The site on the DUF4296 domain-containing protein from Sphingobacterium posed a problem of mixed chemistry. Tyrosine, methionine and isoleucine formed a largely nonpolar surface, bordered by charged side chains and by loops with exposed backbone. A binder had to cover that surface without burying polar groups and leaving them unpaired.

Target sequence: MTHSRLLFLTFLSIALLTACEVGKKVDRTNYDHLTIEELAKGDQLIDFSDSMLMGPIDINKLTNDDAKIAKAAVYRIYSNLELKDNQYLFRVKDAEKLHLSERVFDKYVKDIEEMNAHVRKEDEMEKLEPISSEYLNSLLK

Starting design, an 81-residue minibinder: NEALEKLRETLEFLRDNGQTEAAAKLEEAIRKVESGESKEIVQLFKSGEPGFQMFIRFELDEDDPDKGKLSVLNFPIPSPQ

All structures and binding effects described here were computed, not measured. Each trial made replacements in the parent sequence, meaning the best binder up to that point.

## Trial 1: position 72

Methionine in place of Val72 reduced predicted binding. Valine, on the binder's third strand, had rested against target Pro56, whereas methionine found no lasting partner and the binder shifted. A short, branched side chain may have suited this strand position better.

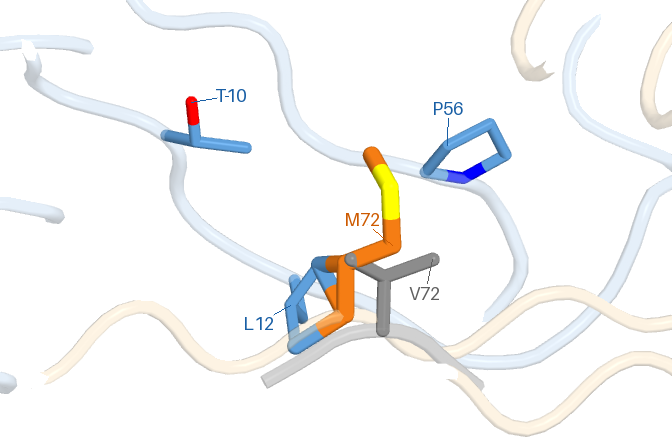
Methionine (new, orange) in place of Val72 (old, gray), with target Thr10, Leu12 and Pro56 in blue. Throughout, dashed lines are the polar contacts of just the one model drawn; the text follows the consensus of the predictions, so the two can differ.

## Trial 2: positions 6 and 13

With methionine in place of Lys6 and leucine in place of Phe13, predicted binding was essentially unchanged, and the parent sequence was retained. In the first helix, methionine kept lysine's contact with target Pro56, while leucine gave up most of phenylalanine's packing on target Leu6, Leu7 and Phe11. That packing may have contributed little.

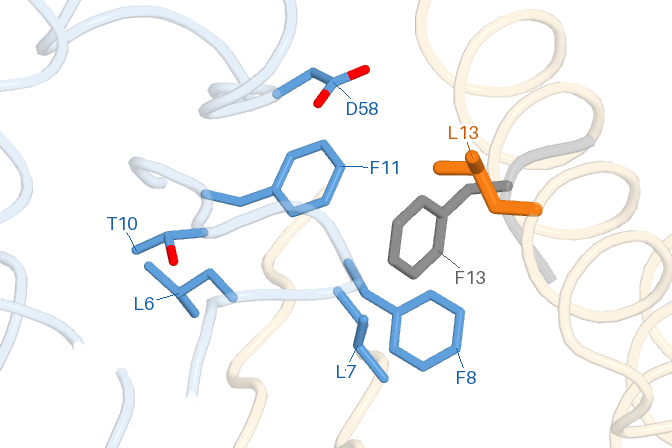
Leucine in place of Phe13, with target Leu6, Leu7, Phe11 and Asp58.

## Trial 3: positions 14 and 57

Glutamate in place of Leu14, with isoleucine in place of Arg57, was inferior by the score. On the second strand, isoleucine lay against target Asp111 and Glu114 but could not reproduce arginine's salt bridge to Glu114. Helix position 14 had no steady target contact in either form, so any cost there may have come through the binder's own fold.

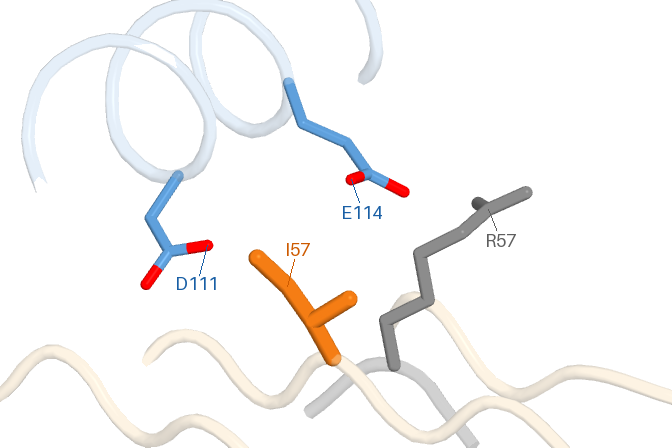
Isoleucine in place of Arg57, with target Asp111 and Glu114.

## Trial 4: positions 75 and 79

Isoleucine in place of Phe75 and proline in place of Ser79 improved predicted binding, and both entered the parent sequence. On the third strand, isoleucine met the same target residues as phenylalanine: Tyr78, Tyr88, Met115 and Ile131. The proline, in the following loop, made no lasting contact. The binder shifted, gaining a backbone hydrogen bond from its Pro76 to target Ser132 and losing its Arg57 salt bridge. Either replacement could have helped seat the strand's end.

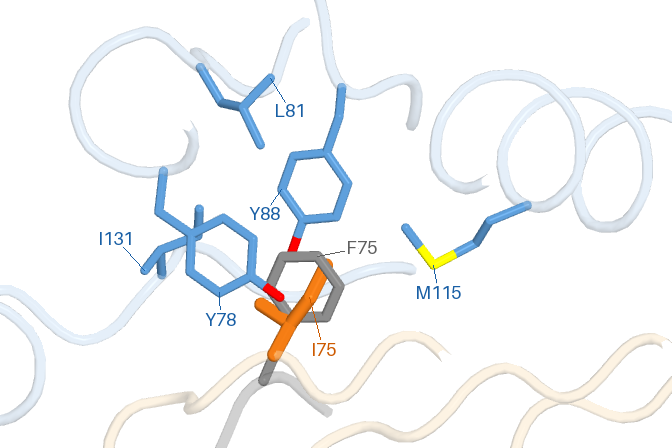
Isoleucine in place of Phe75, with target Tyr78, Tyr88, Met115 and Ile131.

## Trial 5: position 17

Arginine in place of Asn17 left predicted affinity about the same and was not kept. This helix position, disengaged in the parent sequence, gained a salt bridge to target Asp58, but the binder moved and its Val72 left target Pro56. The gain and loss may have offset each other.

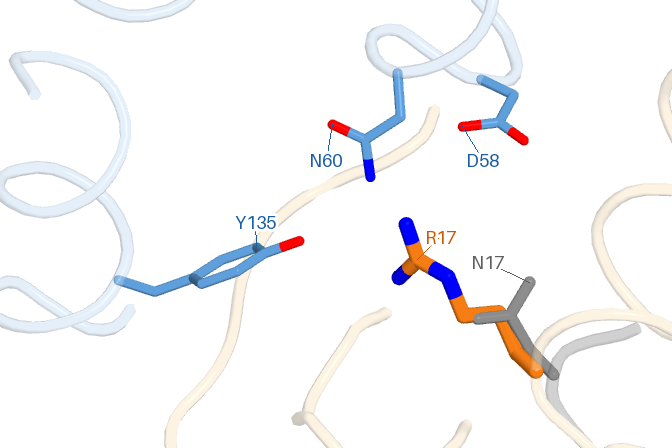
Arginine in place of Asn17, with target Asp58, Asn60 and Tyr135.

## Trial 6: position 55

Histidine in place of Phe55 was predicted to diminish binding. The new ring on the second strand still lay against target Glu114, Met115 and His118, and added a hydrogen bond to His118. However, binder Ile75 lost target Met115, and the backbone bond to target Ser132 disappeared. A polar bond apparently did not compensate for a less hydrophobic ring.

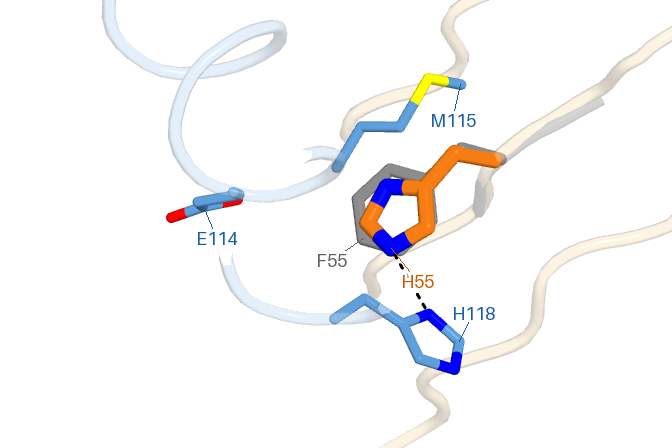
Histidine in place of Phe55, with the old binder laid onto the new pose beside target Glu114, Met115 and His118.

## Trial 7: positions 13 and 73

Histidine in place of Phe13, with methionine in place of Leu73, greatly reduced predicted binding. Leucine, on the third strand, had fitted among target Tyr78, Tyr108, Asp111, Ile112 and Met115. Methionine missed Tyr108, and the shifted binder lost its bond to target Ser132. Phe13 had no steady contact by then and histidine only grazed the target, making position 73 the likelier cause, though it was not isolated.

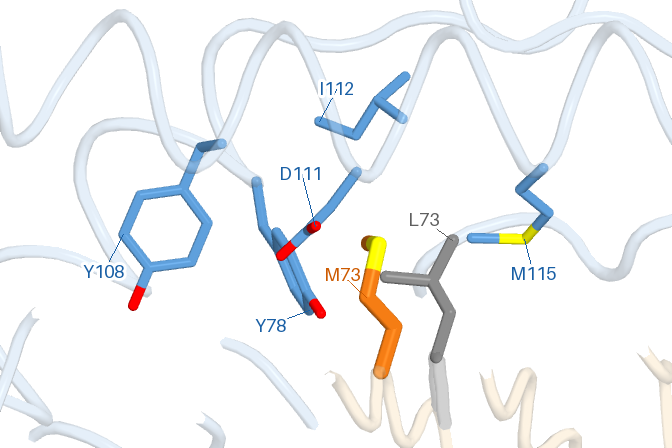
Methionine in place of Leu73, with target Tyr78, Tyr108, Asp111, Ile112 and Met115.

## Trial 8: positions 12 and 13

The design with lysine in place of Glu12 and leucine in place of Phe13 was predicted to bind far worse. Neither residue at helix position 12 held the target, leucine settled against target Asp58, and the bond to target Ser132 was lost. Leucine had been tolerated in trial 2, which casts suspicion on the charge reversal, although the parent sequence differed then.

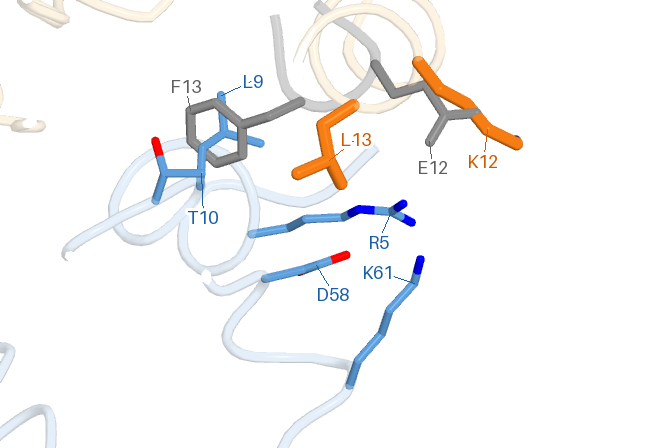
Lysine in place of Glu12 and leucine in place of Phe13, with target Arg5, Asp58 and Lys61.

## Trial 9: position 74

With leucine in place of Asn74, predicted affinity decreased. This third-strand position kept its backbone hydrogen bond to target Tyr78 and gained packing on target Phe11. That addition seemingly counted for less than the losses nearby, where binder Ile75 parted from target Met115 and binder Pro76 from target Ser132.

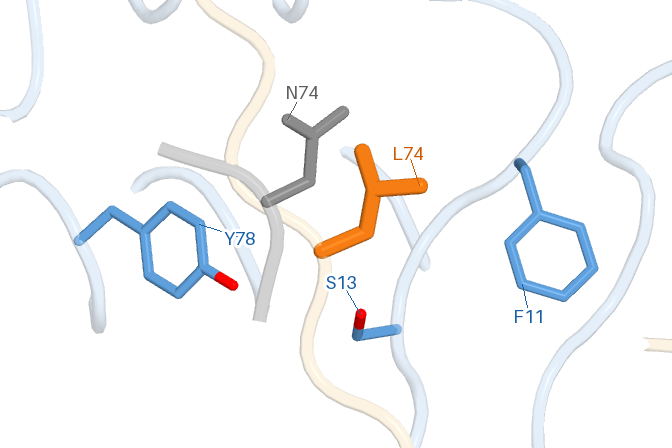
Leucine in place of Asn74, with target Phe11, Ser13 and Tyr78.

## Trial 10: position 46

Methionine in place of Lys46 was inferior by the score. From the first strand, lysine had formed a salt bridge with target Glu129 and a hydrogen bond to the backbone of target Lys127. Methionine, similar in length but uncharged, only brushed Lys127, suggesting that the charged tip was what mattered.

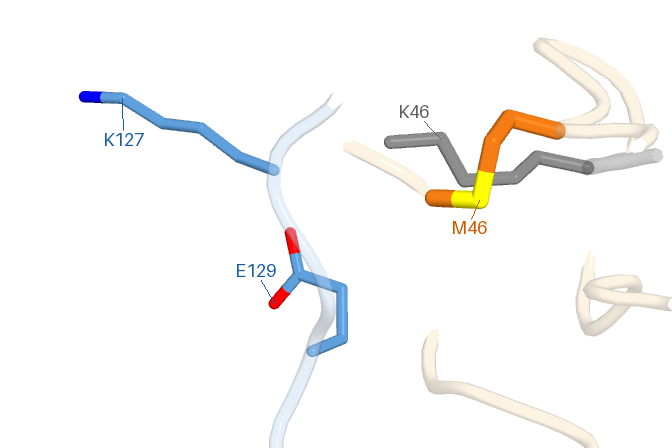
Methionine in place of Lys46, with target Lys127 and Glu129.

## Trial 11: position 55

Aspartate in place of Phe55 sharply reduced predicted binding. The complex could not be modelled reliably, so the new contacts were unknown. Removing the ring from target Met115 and His118 while putting a negative charge near target Glu114 was plausibly costly on both counts.

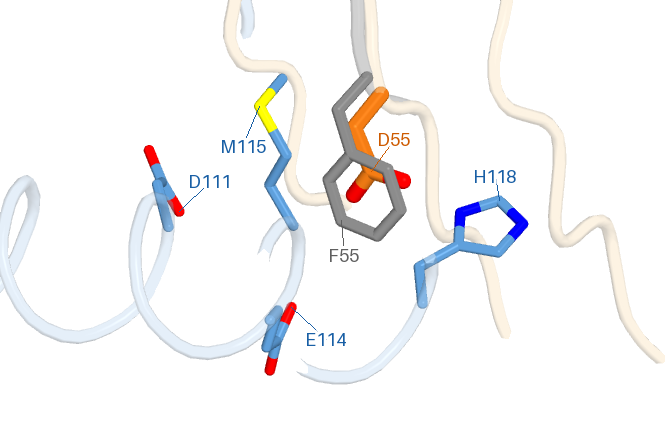
Aspartate in place of Phe55, with target Asp111, Glu114, Met115 and His118.

## Trial 12: positions 2 and 70

Proline in place of Glu2, with glutamate in place of Leu70, was far inferior by the score. The start of the helix lost its packing on target Met54. On the third strand, leucine had lightly touched target Met54 and Pro56, and glutamate only skimmed Pro56. The binder shifted and lost its bond to target Ser132. A charge may have suited this nonpolar patch poorly, but the two effects could not be separated.

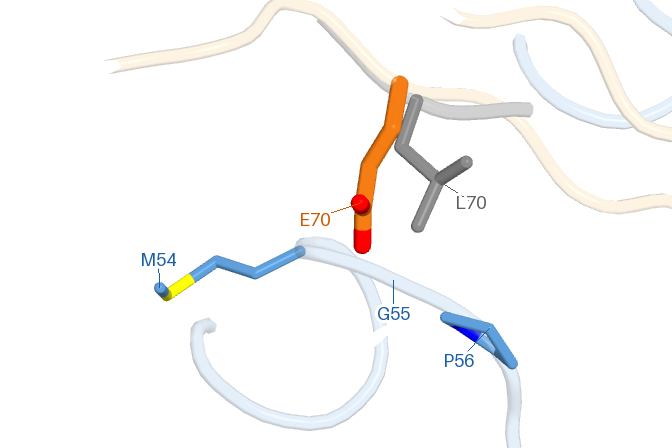
Glutamate in place of Leu70, with target Met54, Gly55 and Pro56.

## Trial 13: position 44

Phenylalanine in place of Leu44 was predicted to boost binding and joined the parent sequence. Leucine, on the first strand, had reached target Glu126 and Leu128. The ring kept both and extended to Met115, His118 and Val119 on the target helix, probably filling space between helix and loop that leucine had left open.

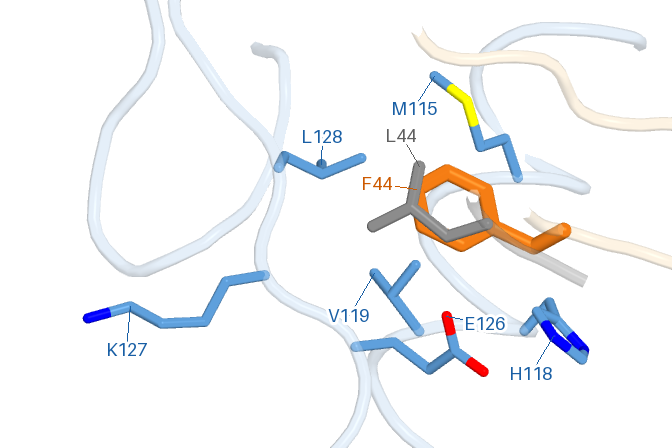
Phenylalanine in place of Leu44, with target Met115, His118, Val119, Glu126 and Leu128.

## Trial 14: position 77

Leucine in place of Ile77 decreased predicted affinity. Both isomers lay against target Glu129, so this loop residue's own contacts did not explain the result. Its neighbours Ile75 and Pro76 lost target Met115 and Ser132 respectively, hinting that isoleucine's shape helped position the adjoining backbone.

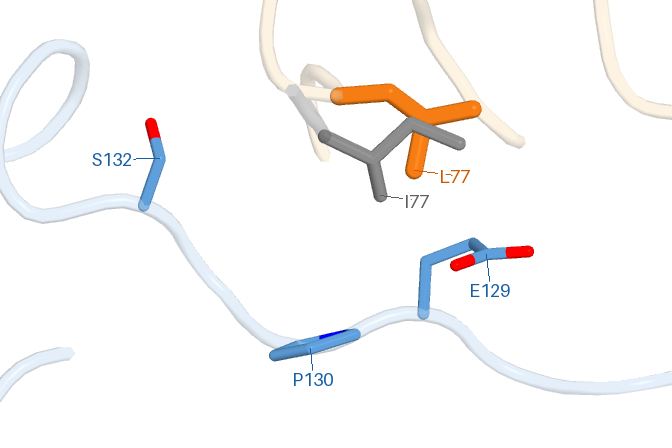
Leucine in place of Ile77, with target Glu129, Pro130 and Ser132.

## Trial 15: positions 57 and 71

With tyrosine in place of both Arg57 and Ser71, the binder was predicted to bind much worse. Position 57 stayed at the margin of target Glu114. On the third strand, serine's hydrogen bonds to target Asp111 and Glu114 gave way to ring packing on target Lys110 and Glu114. The added bulk may have displaced the binder, whose Phe44 lost target Val119 and whose Ile75 lost target Met115.

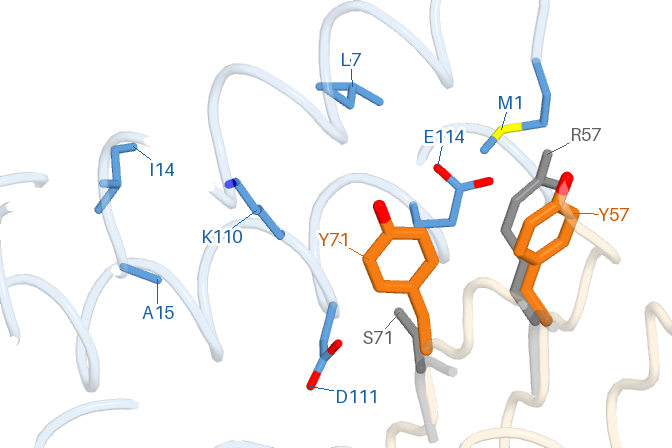
Tyrosine in place of both Arg57 and Ser71, with target Lys110, Asp111 and Glu114.

## Trial 16: position 78

Glutamate in place of Pro78 was superior by the score and was carried forward. This loop position still rested on target Ser132 and gained a backbone hydrogen bond with target Pro130. Proline has no amide hydrogen to donate, so the benefit may have come from the backbone more than from the charge. The binder also shifted, its Lys6 and Val72 leaving target Pro56 as its helix engaged target Met54 and Ile57.

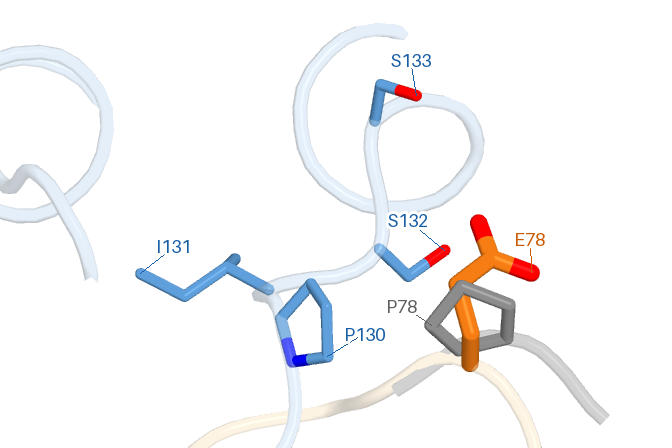
Glutamate in place of Pro78, with target Pro130, Ile131, Ser132 and Ser133.

## Trial 17: positions 71 and 77

Threonine in place of Ser71 and valine in place of Ile77 reduced predicted binding. Serine's hydrogen bonds, by then to target Lys107 and Asp111, were exchanged for a bond to target Glu114 and packing on Asp111. Valine retained the contacts with target Glu129 and Pro130, while binder Lys6 and Thr10 left target Ile57. The altered hydrogen bonding offered one explanation, but neither replacement was tested alone.

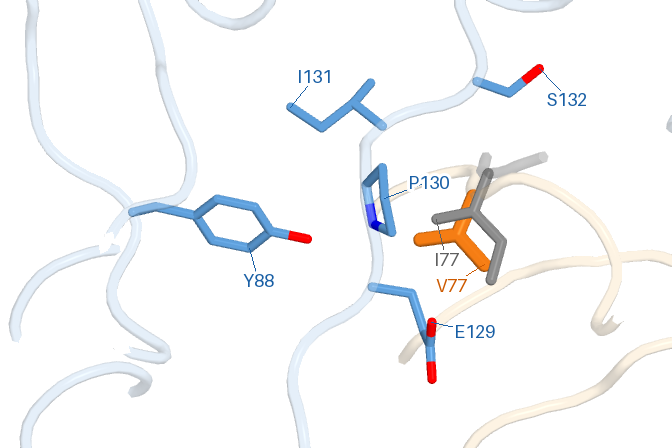
Valine in place of Ile77, with target Tyr88, Glu129 and Pro130.

## Trial 18: position 73

Proline in place of Leu73 was predicted to diminish binding severely. Leucine's packing among target Tyr78, Tyr108, Asp111, Ile112 and Met115 vanished, leaving only glancing contacts with target Pro56, Ile57 and Asp111. Proline probably both vacated the pocket and distorted the strand.

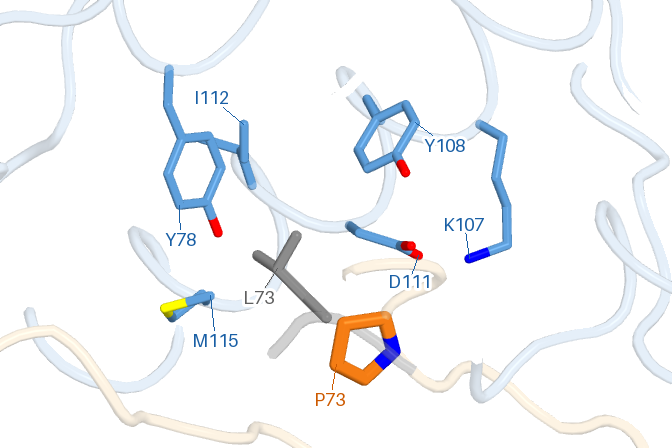
Proline in place of Leu73, with target Tyr78, Tyr108, Asp111, Ile112 and Met115.

## Trial 19: positions 73 and 76

With aspartate in place of Leu73 and arginine in place of Pro76, predicted affinity decreased steeply. Aspartate hydrogen-bonded to target Tyr78 but lost target Tyr108 and Ile112, and sat close to the like charge of target Asp111. Arginine kept little of proline's packing on target Tyr135. The binder's backbone bonds to target Tyr78, Pro130 and Ser132 all disappeared, so repulsion and poorer packing may together have unseated the strand.

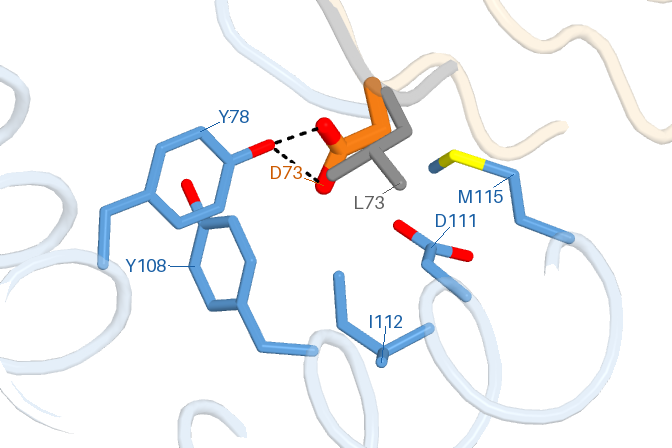
Aspartate in place of Leu73, with target Tyr78, Tyr108, Asp111, Ile112 and Met115.

## The resulting design

The best design came from trial 16 and combined phenylalanine in place of Leu44, isoleucine in place of Phe75, glutamate in place of Pro78 and proline in place of Ser79. It was predicted to bind far better than the starting design, and its interface was modelled with confidence.

Final sequence: NEALEKLRETLEFLRDNGQTEAAAKLEEAIRKVESGESKEIVQFFKSGEPGFQMFIRFELDEDDPDKGKLSVLNIPIEPPQ

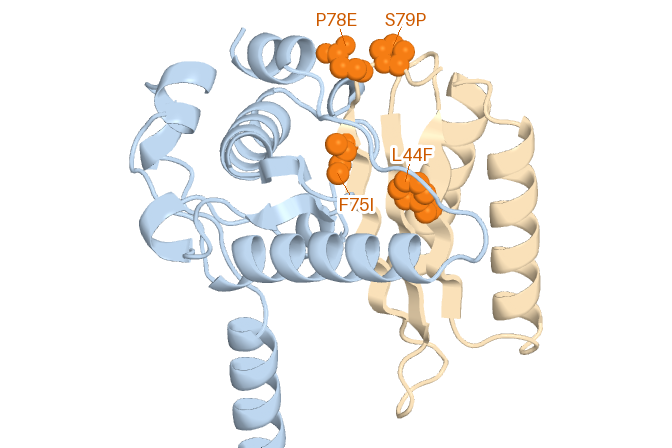
The whole final complex, with the target pale blue, the binder pale orange and side chains that differ from the start as orange spheres.

## What the predictions favored

The predictions favored a hydrophobic cluster around target Met115, formed by binder Phe44, Phe55, Leu73 and Ile75. Single replacements supported phenylalanine at positions 44 and 55, and every design lacking Leu73 fared far worse. Ile75 was introduced only together with Pro79, so its own contribution remained uncertain.

Around that cluster, they favored a positive Lys46 facing target Glu129 and a small, hydrogen-bonding Ser71 beside target Asp111, although the serine was changed only in pairs. Branched Val72 and Ile77 were preferred to the alternatives tried. Backbone hydrogen bonds from binder Pro76 and Glu78 to target Ser132 and Pro130 each arrived with an improvement, and the first was missing from many inferior designs.

The changes to avoid, by these predictions, were polar or acidic side chains in the hydrophobic cluster, proline at position 73, loss of the charge at position 46, and bulky rings at positions 57 and 71 together. New contacts tended to help when the central packing and backbone hydrogen bonds survived alongside them.